Scientist: The target is a bacterial flavodoxin-like domain-containing protein: MSYSIVYSSRTGNTALLAQAIREALPQEECSYFGAPHAEALGADTIYVGFWTDKGTCDEQTAHFLQSLTNQKVFLFGTAGFGGAPAYFEQILGRVKENLASGVQVVGTYMCQGKMPQVVRDRYEAMEDSPRRTMMLENFDRALSHPDQQDLDGLKQAVTK

The starting binder is a nanobody, numbered sequentially along its chain: EVQLVESGGRLVRTGGSLRLSCAASGDTFNILVLGWFRQAPGKEREVVAEIVASSGETWHADFVKGRFTISRDNAKNTVYLQMNSLKPEDTAVYYCAAVTADGAFGDFLHWGQGTQVTVSS

Computed backbone of the complex, before any changes:
């Protein structure tokens, strides 16, 4: 069964997940690996990776998903907040709104990913507050993500 | 999407009190912080008070400490701003705001349409 992997990545987080999927699956069955592209549409299963933008997938990923008609897809993604599985489920629900009714979602996976330093600088400039503390703690927790446990979890999700 | 609706703004005299309300609806699950900001004519929008959704912990700007209190209704996604000892310099449009978790860049700030508070001498 052929597969393709498409991903959109701004900070490298989603690219790490895409690489882990290719490592976990038979490489000879991979017909496409890279940015969203029509070449990916011919595979039996399409692994689609996004970074989270304003609570849903990035615009490039949304456009690609809207082009699907009846394919099987696996959705994977990253977000800067990782402490709440229900948060990931909400994002995935919004991402799925891009899909036509004929598309079958065969699996999903999300994990936390590191954020750029400019984000920390913004939080550091805030007045001392519980919000500032919460944002800085989350930023620092995210710095090591995606970590090996995240990647192992993804590999298990795609090999089921 | 998060939708925020403010109410309660009106004209009051110096020394008076007001309570502003903000109802949050829509995709409220990922709200991290709810808060109040204000903008006086010709000035930049400034944070007045915030409450952390998960813990209920509050913060108030120094210029309103002792006079304004943010609170929330645990049964609803509704936050309030109790404003006491109002001064003419409190005259502004007050905006409800929600800080939601936002992927690669940490958070995203949603705004209500604002409610006018006018404090006369």

Colleague: Every structure and outcome here is a model's prediction, with no binding measurements behind it.

Scientist: The first step puts isoleucine in place of the binder's Val33, which sits in CDR1 against target Arg131. True or false: the binder is no longer predicted to bind as well as the starting design.

Colleague: True, it is predicted to bind less well. The variant cannot be placed reliably on the target, so contacts offer no explanation. The starting design remains the incumbent.

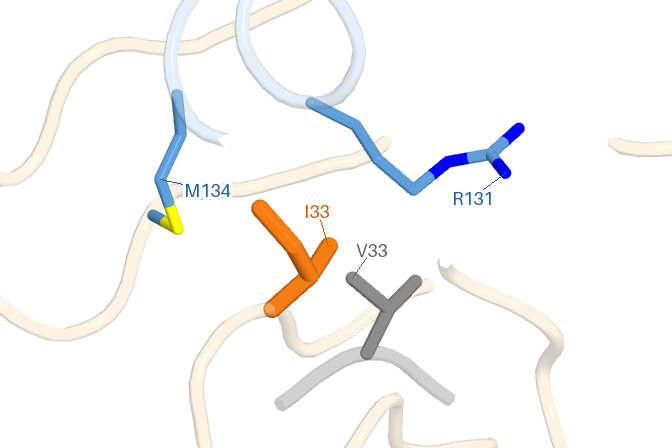
Isoleucine in place of Val33 near target Arg131 and Met134, with the old side chain gray, the new one orange and target residues blue. The close-ups each come from a single predicted structure, whose polar contacts are dashed; the text goes by what most predictions agree on, which may be fewer bonds.

Scientist: Asp107 in CDR3 forms salt bridges with target Arg122 and Arg131, hydrogen-bonds to Tyr123 and touches Met135. True or false: proline in place of Asp107 makes a weaker predicted binder.

Colleague: True, predicted binding weakens, and aspartate stays. No dependable binding arrangement emerges. Proline lacks both the negative charge and a backbone NH, so it probably suits this polar site poorly.

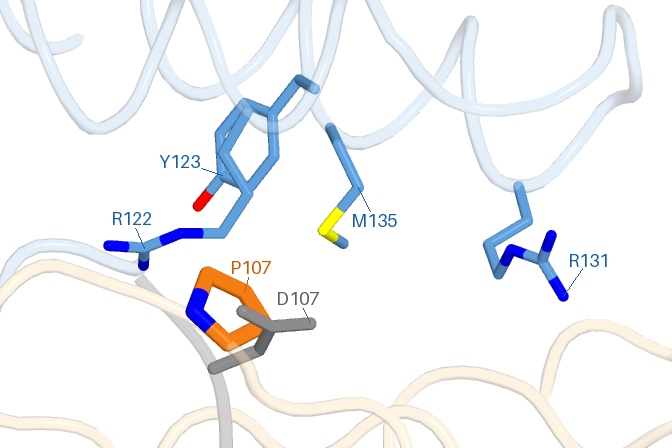
Proline in place of Asp107, with target Arg122, Tyr123, Arg131 and Met135.

Scientist: Binder Asn30 touches target Tyr87. Binder Asp102 hydrogen-bonds to the target backbone at Lys54 and Gly55, close to Asp53. Which direction does predicted affinity move with phenylalanine in place of Asn30 and tyrosine in place of Asp102?

Colleague: Upward, and both join the incumbent. Phe30 lies against target Tyr87, Gln90 and Ile91. Tyr102 rests on target Lys54 and Gly55, with a backbone hydrogen bond to Lys54 and another hydrogen bond to Arg94. Broader packing and relief of repulsion from Asp53 may both help, though their shares cannot be separated. Meanwhile, binder Phe105 loses its backbone bond to target Arg122, and Asp107 its bridge to Arg131.

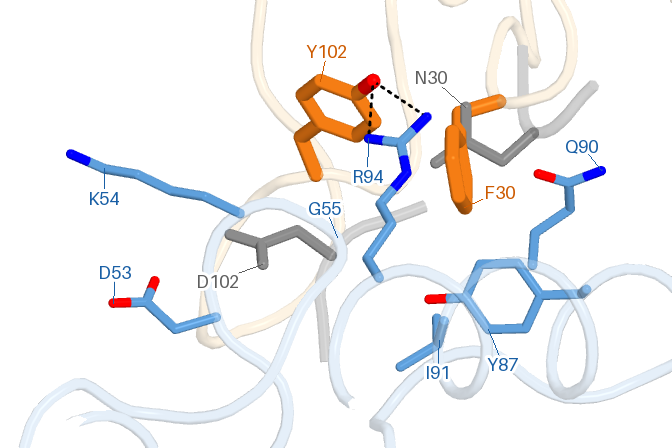
Phenylalanine in place of Asn30 and tyrosine in place of Asp102, with target Asp53, Lys54, Tyr87 and Arg94.

Scientist: Next is glutamate in place of Phe108, a CDR3 residue that currently has no lasting target contact. Is this variant expected to bind less or more avidly than the incumbent?

Colleague: More avidly, by prediction, so it is kept. Glu108 forms a salt bridge with target Lys54, and the two interactions just lost return. An acid probably helps by giving that lysine a partner of opposite charge.

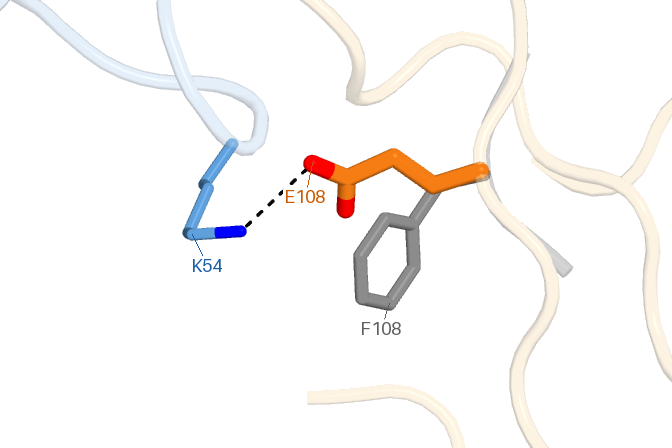
Glutamate in place of Phe108, beside target Lys54.

Scientist: Binder Gly103 only grazes target Phe81. True or false: with arginine in place of Gly103, modelled binding no longer matches the incumbent's.

Colleague: True, modelled binding is far weaker, so glycine stays. Arg103 brings a positive charge near target Lys54, whose salt bridge with binder Glu108 disappears. Repulsion is a plausible cause, and the loop may also need glycine's small size or flexibility.

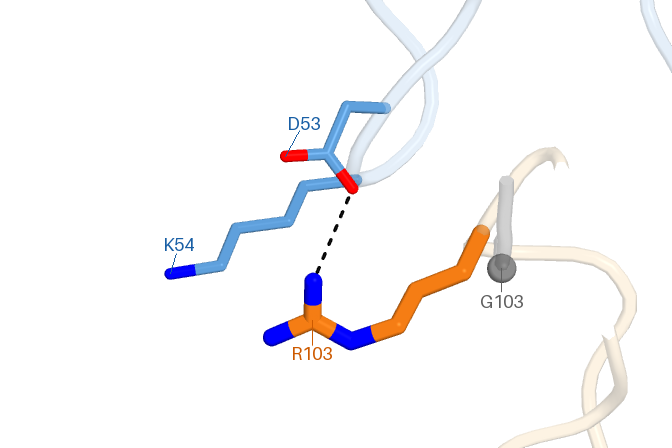
Arginine in place of Gly103, with target Asp53 and Lys54.

Scientist: Phe105 in CDR3 nestles against target Arg10, Thr11, Trp51 and Pro116, its backbone bonded to Arg122. True or false: tryptophan in place of Phe105 weakens predicted binding.

Colleague: False, the prediction barely shifts, and the incumbent stands. Trp105 keeps those contacts except the one with Trp51. The site seems to accept a larger ring without rewarding it.

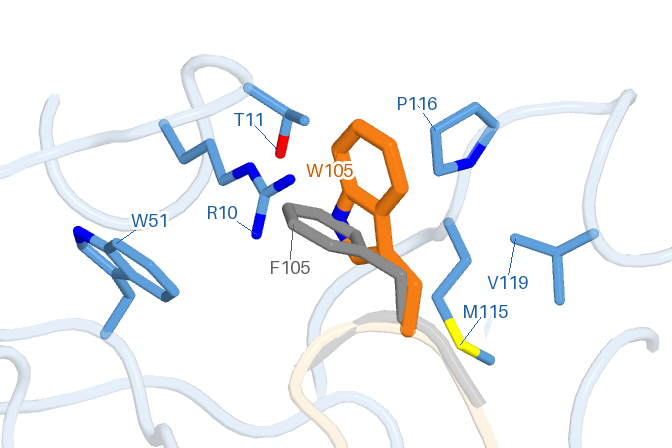
Tryptophan in place of Phe105, with target Arg10, Thr11, Trp51 and Pro116.

Scientist: Glu57 in CDR2 touches target Pro130, while Gly106 in CDR3 brushes target Phe81, Met115, Val119 and Tyr123. Which way does computed affinity move with tryptophan in place of each?

Colleague: Steeply downward, so neither is kept. Trp57 meets target Pro130 and Thr133, and Trp106 meets Val119, Arg122 and Tyr123. Some contacts appear elsewhere, but binder Glu50, Trp59 and Phe105 lose polar links to target Arg131, Asp128 and Arg122, respectively. The added bulk may shift the fit, though neither replacement can be blamed alone.

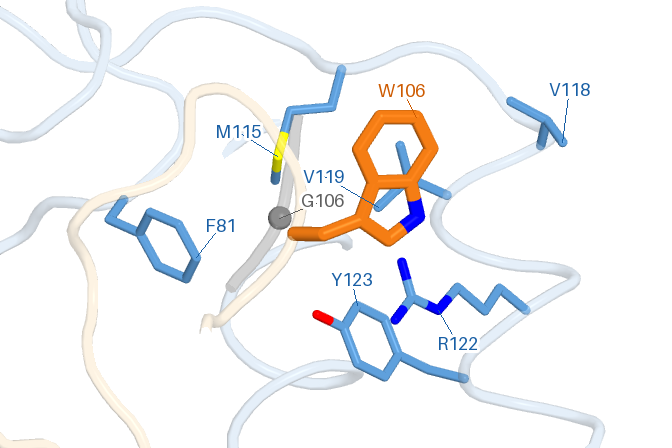
Tryptophan in place of Gly106, with target Phe81, Val119, Arg122 and Tyr123.

Scientist: Now take methionine in place of Phe105 and serine in place of Asp107. The ring sits by target Arg10, Thr11, Trp51 and Pro116, and the acid engages Tyr123, Arg131 and Met135. Is the variant predicted to bind less or more avidly?

Colleague: Less avidly in the model, and both are dropped. Met105 keeps that packing apart from Trp51. Ser107 hydrogen-bonds to target Arg122 and Tyr123 but cannot form the salt bridge with Arg131. The missing charge, the missing ring or both could be responsible.

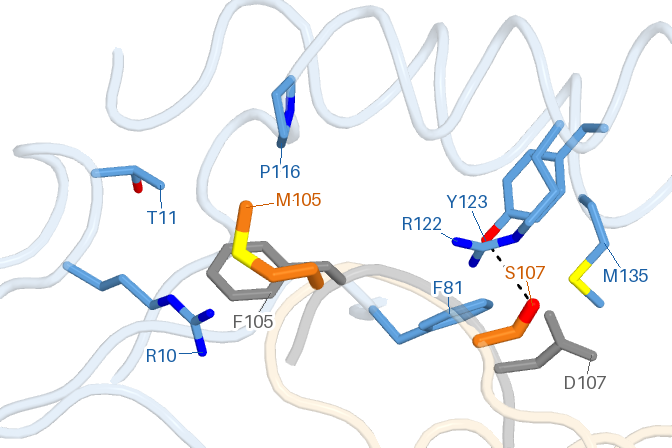
Methionine in place of Phe105 and serine in place of Asp107, with target Arg10, Pro116, Arg122 and Tyr123.

Scientist: Leu32 in CDR1 leans on target Phe81 and Met135. True or false: with isoleucine in place of Leu32, predicted binding falls short of the incumbent's.

Colleague: False; it is expected to bind about as well, and leucine stays. Ile32 touches target Met134 and Met135, apparently trading one hydrophobic contact for a comparable one.

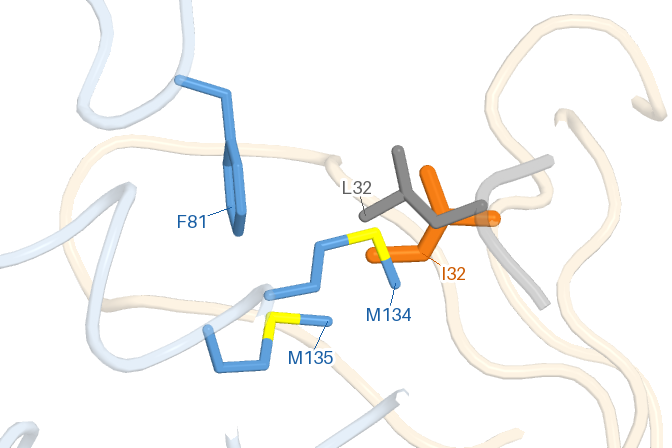
Isoleucine in place of Leu32, with target Phe81, Met134 and Met135.

Scientist: Binder Gly103 and Gly106 both skim target Phe81, and Gly106 also skims Met115, Val119 and Tyr123. True or false: isoleucine in place of Gly103 with valine in place of Gly106 makes a weaker predicted binder.

Colleague: True, much weaker in the prediction, so both glycines remain. The model finds no trustworthy placement. Branched side chains may crowd the loop or restrict its backbone, but this step cannot show which position matters more.

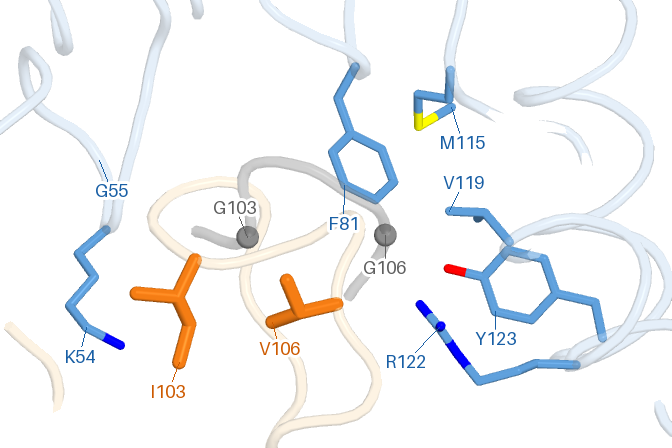
Isoleucine in place of Gly103 and valine in place of Gly106, overlaid on the earlier design's pose, with target Lys54, Phe81, Val119 and Tyr123.

Scientist: Binder Asp107 still holds target Tyr123, Arg131 and Met135. Which direction does predicted affinity take with lysine in place of Asp107?

Colleague: Sharply downward, and the incumbent stands. Lys107 makes no persistent target contact, and binder Ala104 and Phe105 lose their links to target Trp51 and Arg122, respectively. A positive charge is probably unwelcome among the target's arginines. With the proline and serine variants, this suggests a preference for an acid here.

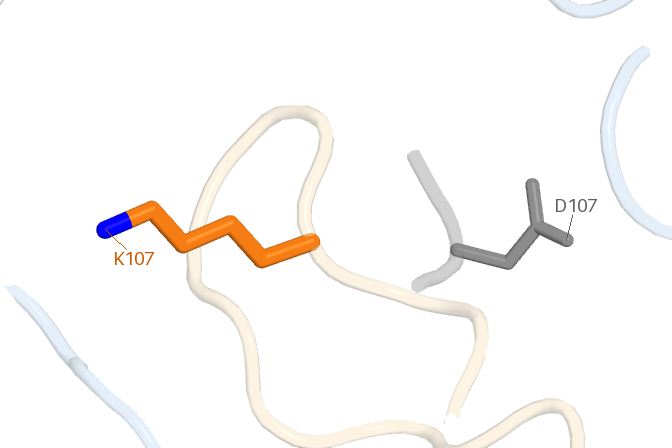
Lysine in place of Asp107, with the old binder overlaid on the new pose.

Scientist: Binder Phe30 now covers target Gly55, Tyr87, Gln90 and Ile91, and Tyr102 bonds to the target backbone at Lys54 and Gly55. With asparagine in place of Phe30 and aspartate in place of Tyr102, is modelled binding less or more avid?

Colleague: Far less avid, as modelled, so the aromatic pair stays. Asn30 reaches only target Tyr87, and Asp102 again sits near the like charge of target Asp53. This reversal suggests the pair still matters with Glu108 present, without separating its members.

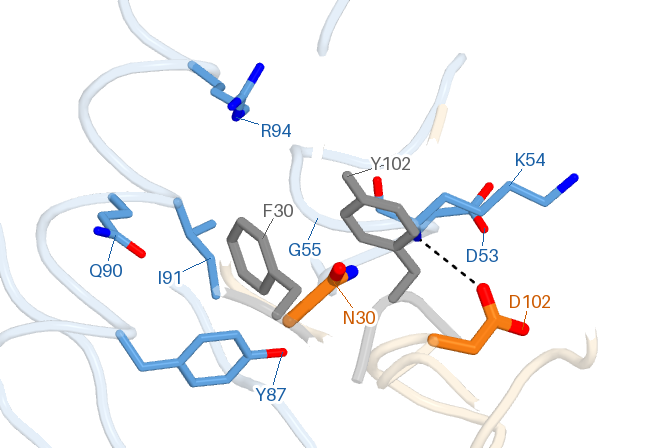
Asparagine in place of Phe30 and aspartate in place of Tyr102, with target Asp53, Lys54, Tyr87 and Ile91.

Scientist: Binder Val33 still touches target Arg131. True or false: with isoleucine in place of Val33, now in the current incumbent, the binder is no longer predicted to bind as well.

Colleague: False; it is predicted to bind better now and becomes the incumbent. Ile33 reaches target Pro130, Arg131 and Met134, while binder Glu50 swaps its salt bridge with Arg131 for a hydrogen bond to that residue's backbone. The same replacement does worse in the starting design, so the extra methyl group seems useful only in the fit that the intervening replacements create.

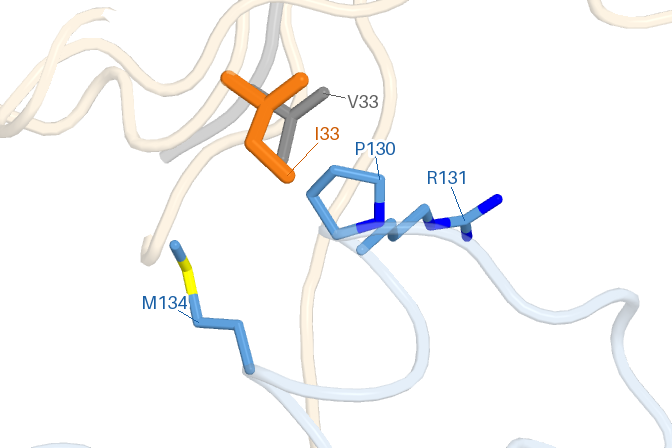
Isoleucine in place of Val33, with target Pro130, Arg131 and Met134.

Scientist: In CDR3, Tyr102 rests on target Lys54 and Gly55, and Leu109 on target Arg131. True or false: phenylalanine in place of Tyr102 with arginine in place of Leu109 weakens computed binding.

Colleague: True, computed binding weakens greatly, and neither is kept. The complex is too uncertain to read contacts from. Arg109 might repel target Arg131, or the tyrosine hydroxyl might matter; the pair leaves that open.

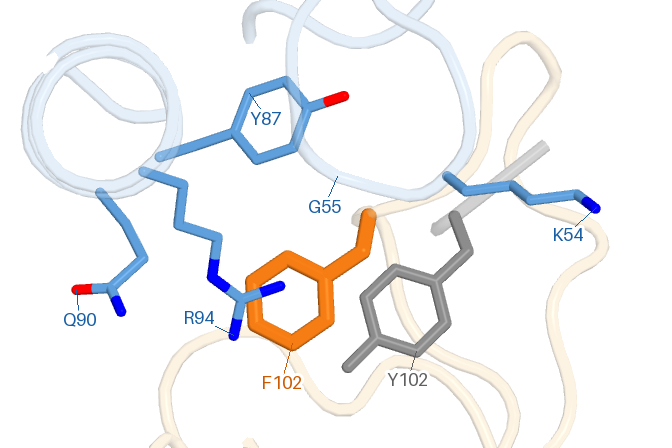
Phenylalanine in place of Tyr102, with target Lys54, Gly55, Tyr87 and Arg94.

Scientist: Trp59 in CDR2 hydrogen-bonds to the backbone of target Asp128 and lies over Ser129 and Pro130. Where does predicted affinity go with glutamine in place of Trp59?

Colleague: Downward, so tryptophan stays. Gln59 retains only the Pro130 contact, and binder Glu50 and Leu109 lose their hold on target Arg131. Tryptophan probably suits this target loop by offering a broad face and a hydrogen bond donor together.

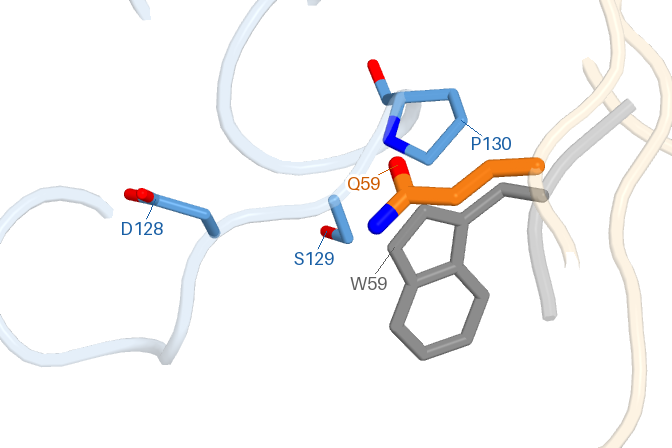
Glutamine in place of Trp59, with target Asp128, Ser129 and Pro130.

Scientist: Phe29 in CDR1 sits against a target helix at Ala86, Tyr87 and Gln90. With histidine in place of Phe29, is the variant expected to bind less or more avidly?

Colleague: Less avidly, the model says, and phenylalanine remains. His29 touches only Gln90. The smaller, more polar ring likely covers this patch less well.

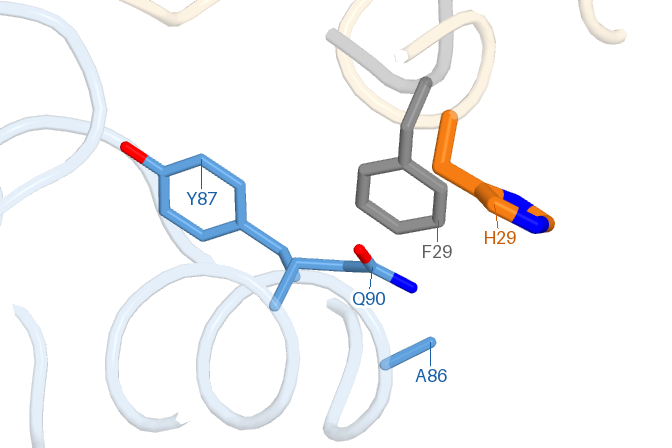
Histidine in place of Phe29, with target Ala86, Tyr87 and Gln90.

Scientist: Binder Trp59 still spans target Asp128, Ser129 and Pro130. True or false: with serine in place of Trp59, predicted binding no longer equals the incumbent's.

Colleague: True, it is predicted to bind less well and is set aside. Ser59 touches only Pro130, and binder Glu50 again loses its bond to target Arg131. As with glutamine, a polar group alone seems a poor substitute for the indole ring.

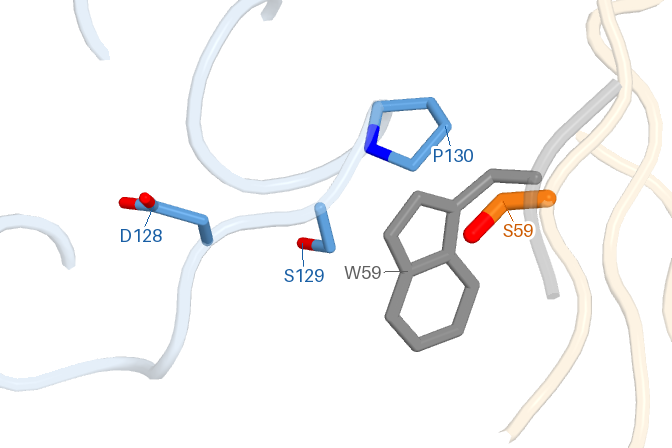
Serine in place of Trp59, with target Asp128, Ser129 and Pro130.

Scientist: Which design comes out best overall?

Colleague: The one carrying Phe30, Ile33, Tyr102 and Glu108. It is predicted to bind far better than the start, with a confidently modelled interface. Its sequence is: EVQLVESGGRLVRTGGSLRLSCAASGDTFFILILGWFRQAPGKEREVVAEIVASSGETWHADFVKGRFTISRDNAKNTVYLQMNSLKPEDTAVYYCAAVTAYGAFGDELHWGQGTQVTVSS

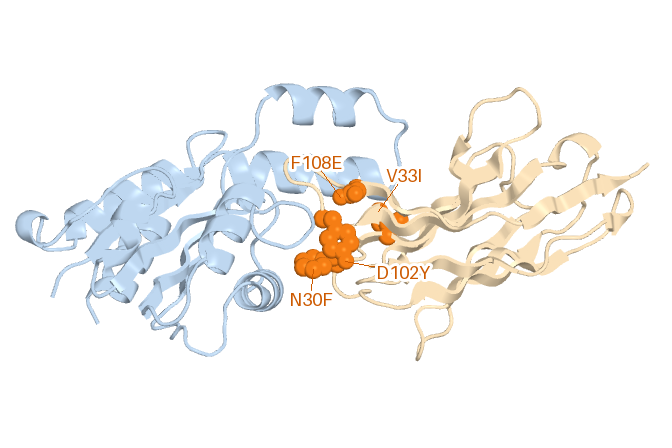
The whole final complex, with the target pale blue, the binder pale orange and side chains that differ from the start as orange spheres.

Scientist: So what does this target want from a binder?

Colleague: The predictions favor aromatic residues at binder positions 29 and 30, against the target helix around Tyr87, and tyrosine at 102 by target Lys54 and Gly55, although 30 and 102 are supported only as a pair. They favor acids at 107 and 108, facing target Arg131 and Lys54, and tryptophan at 59 over the target's Asp128 to Pro130 stretch. Isoleucine at 33 helps once the other retained replacements are present. Position 32 accepts leucine or isoleucine, and 105 phenylalanine or tryptophan.

They disfavor positive charge at binder positions 103 and 107, proline at 107, and smaller polar residues at 29 and 59. Keeping glycine at 103 looks prudent, as does keeping Gly106 and Leu109, though the evidence for those two comes only from paired replacements.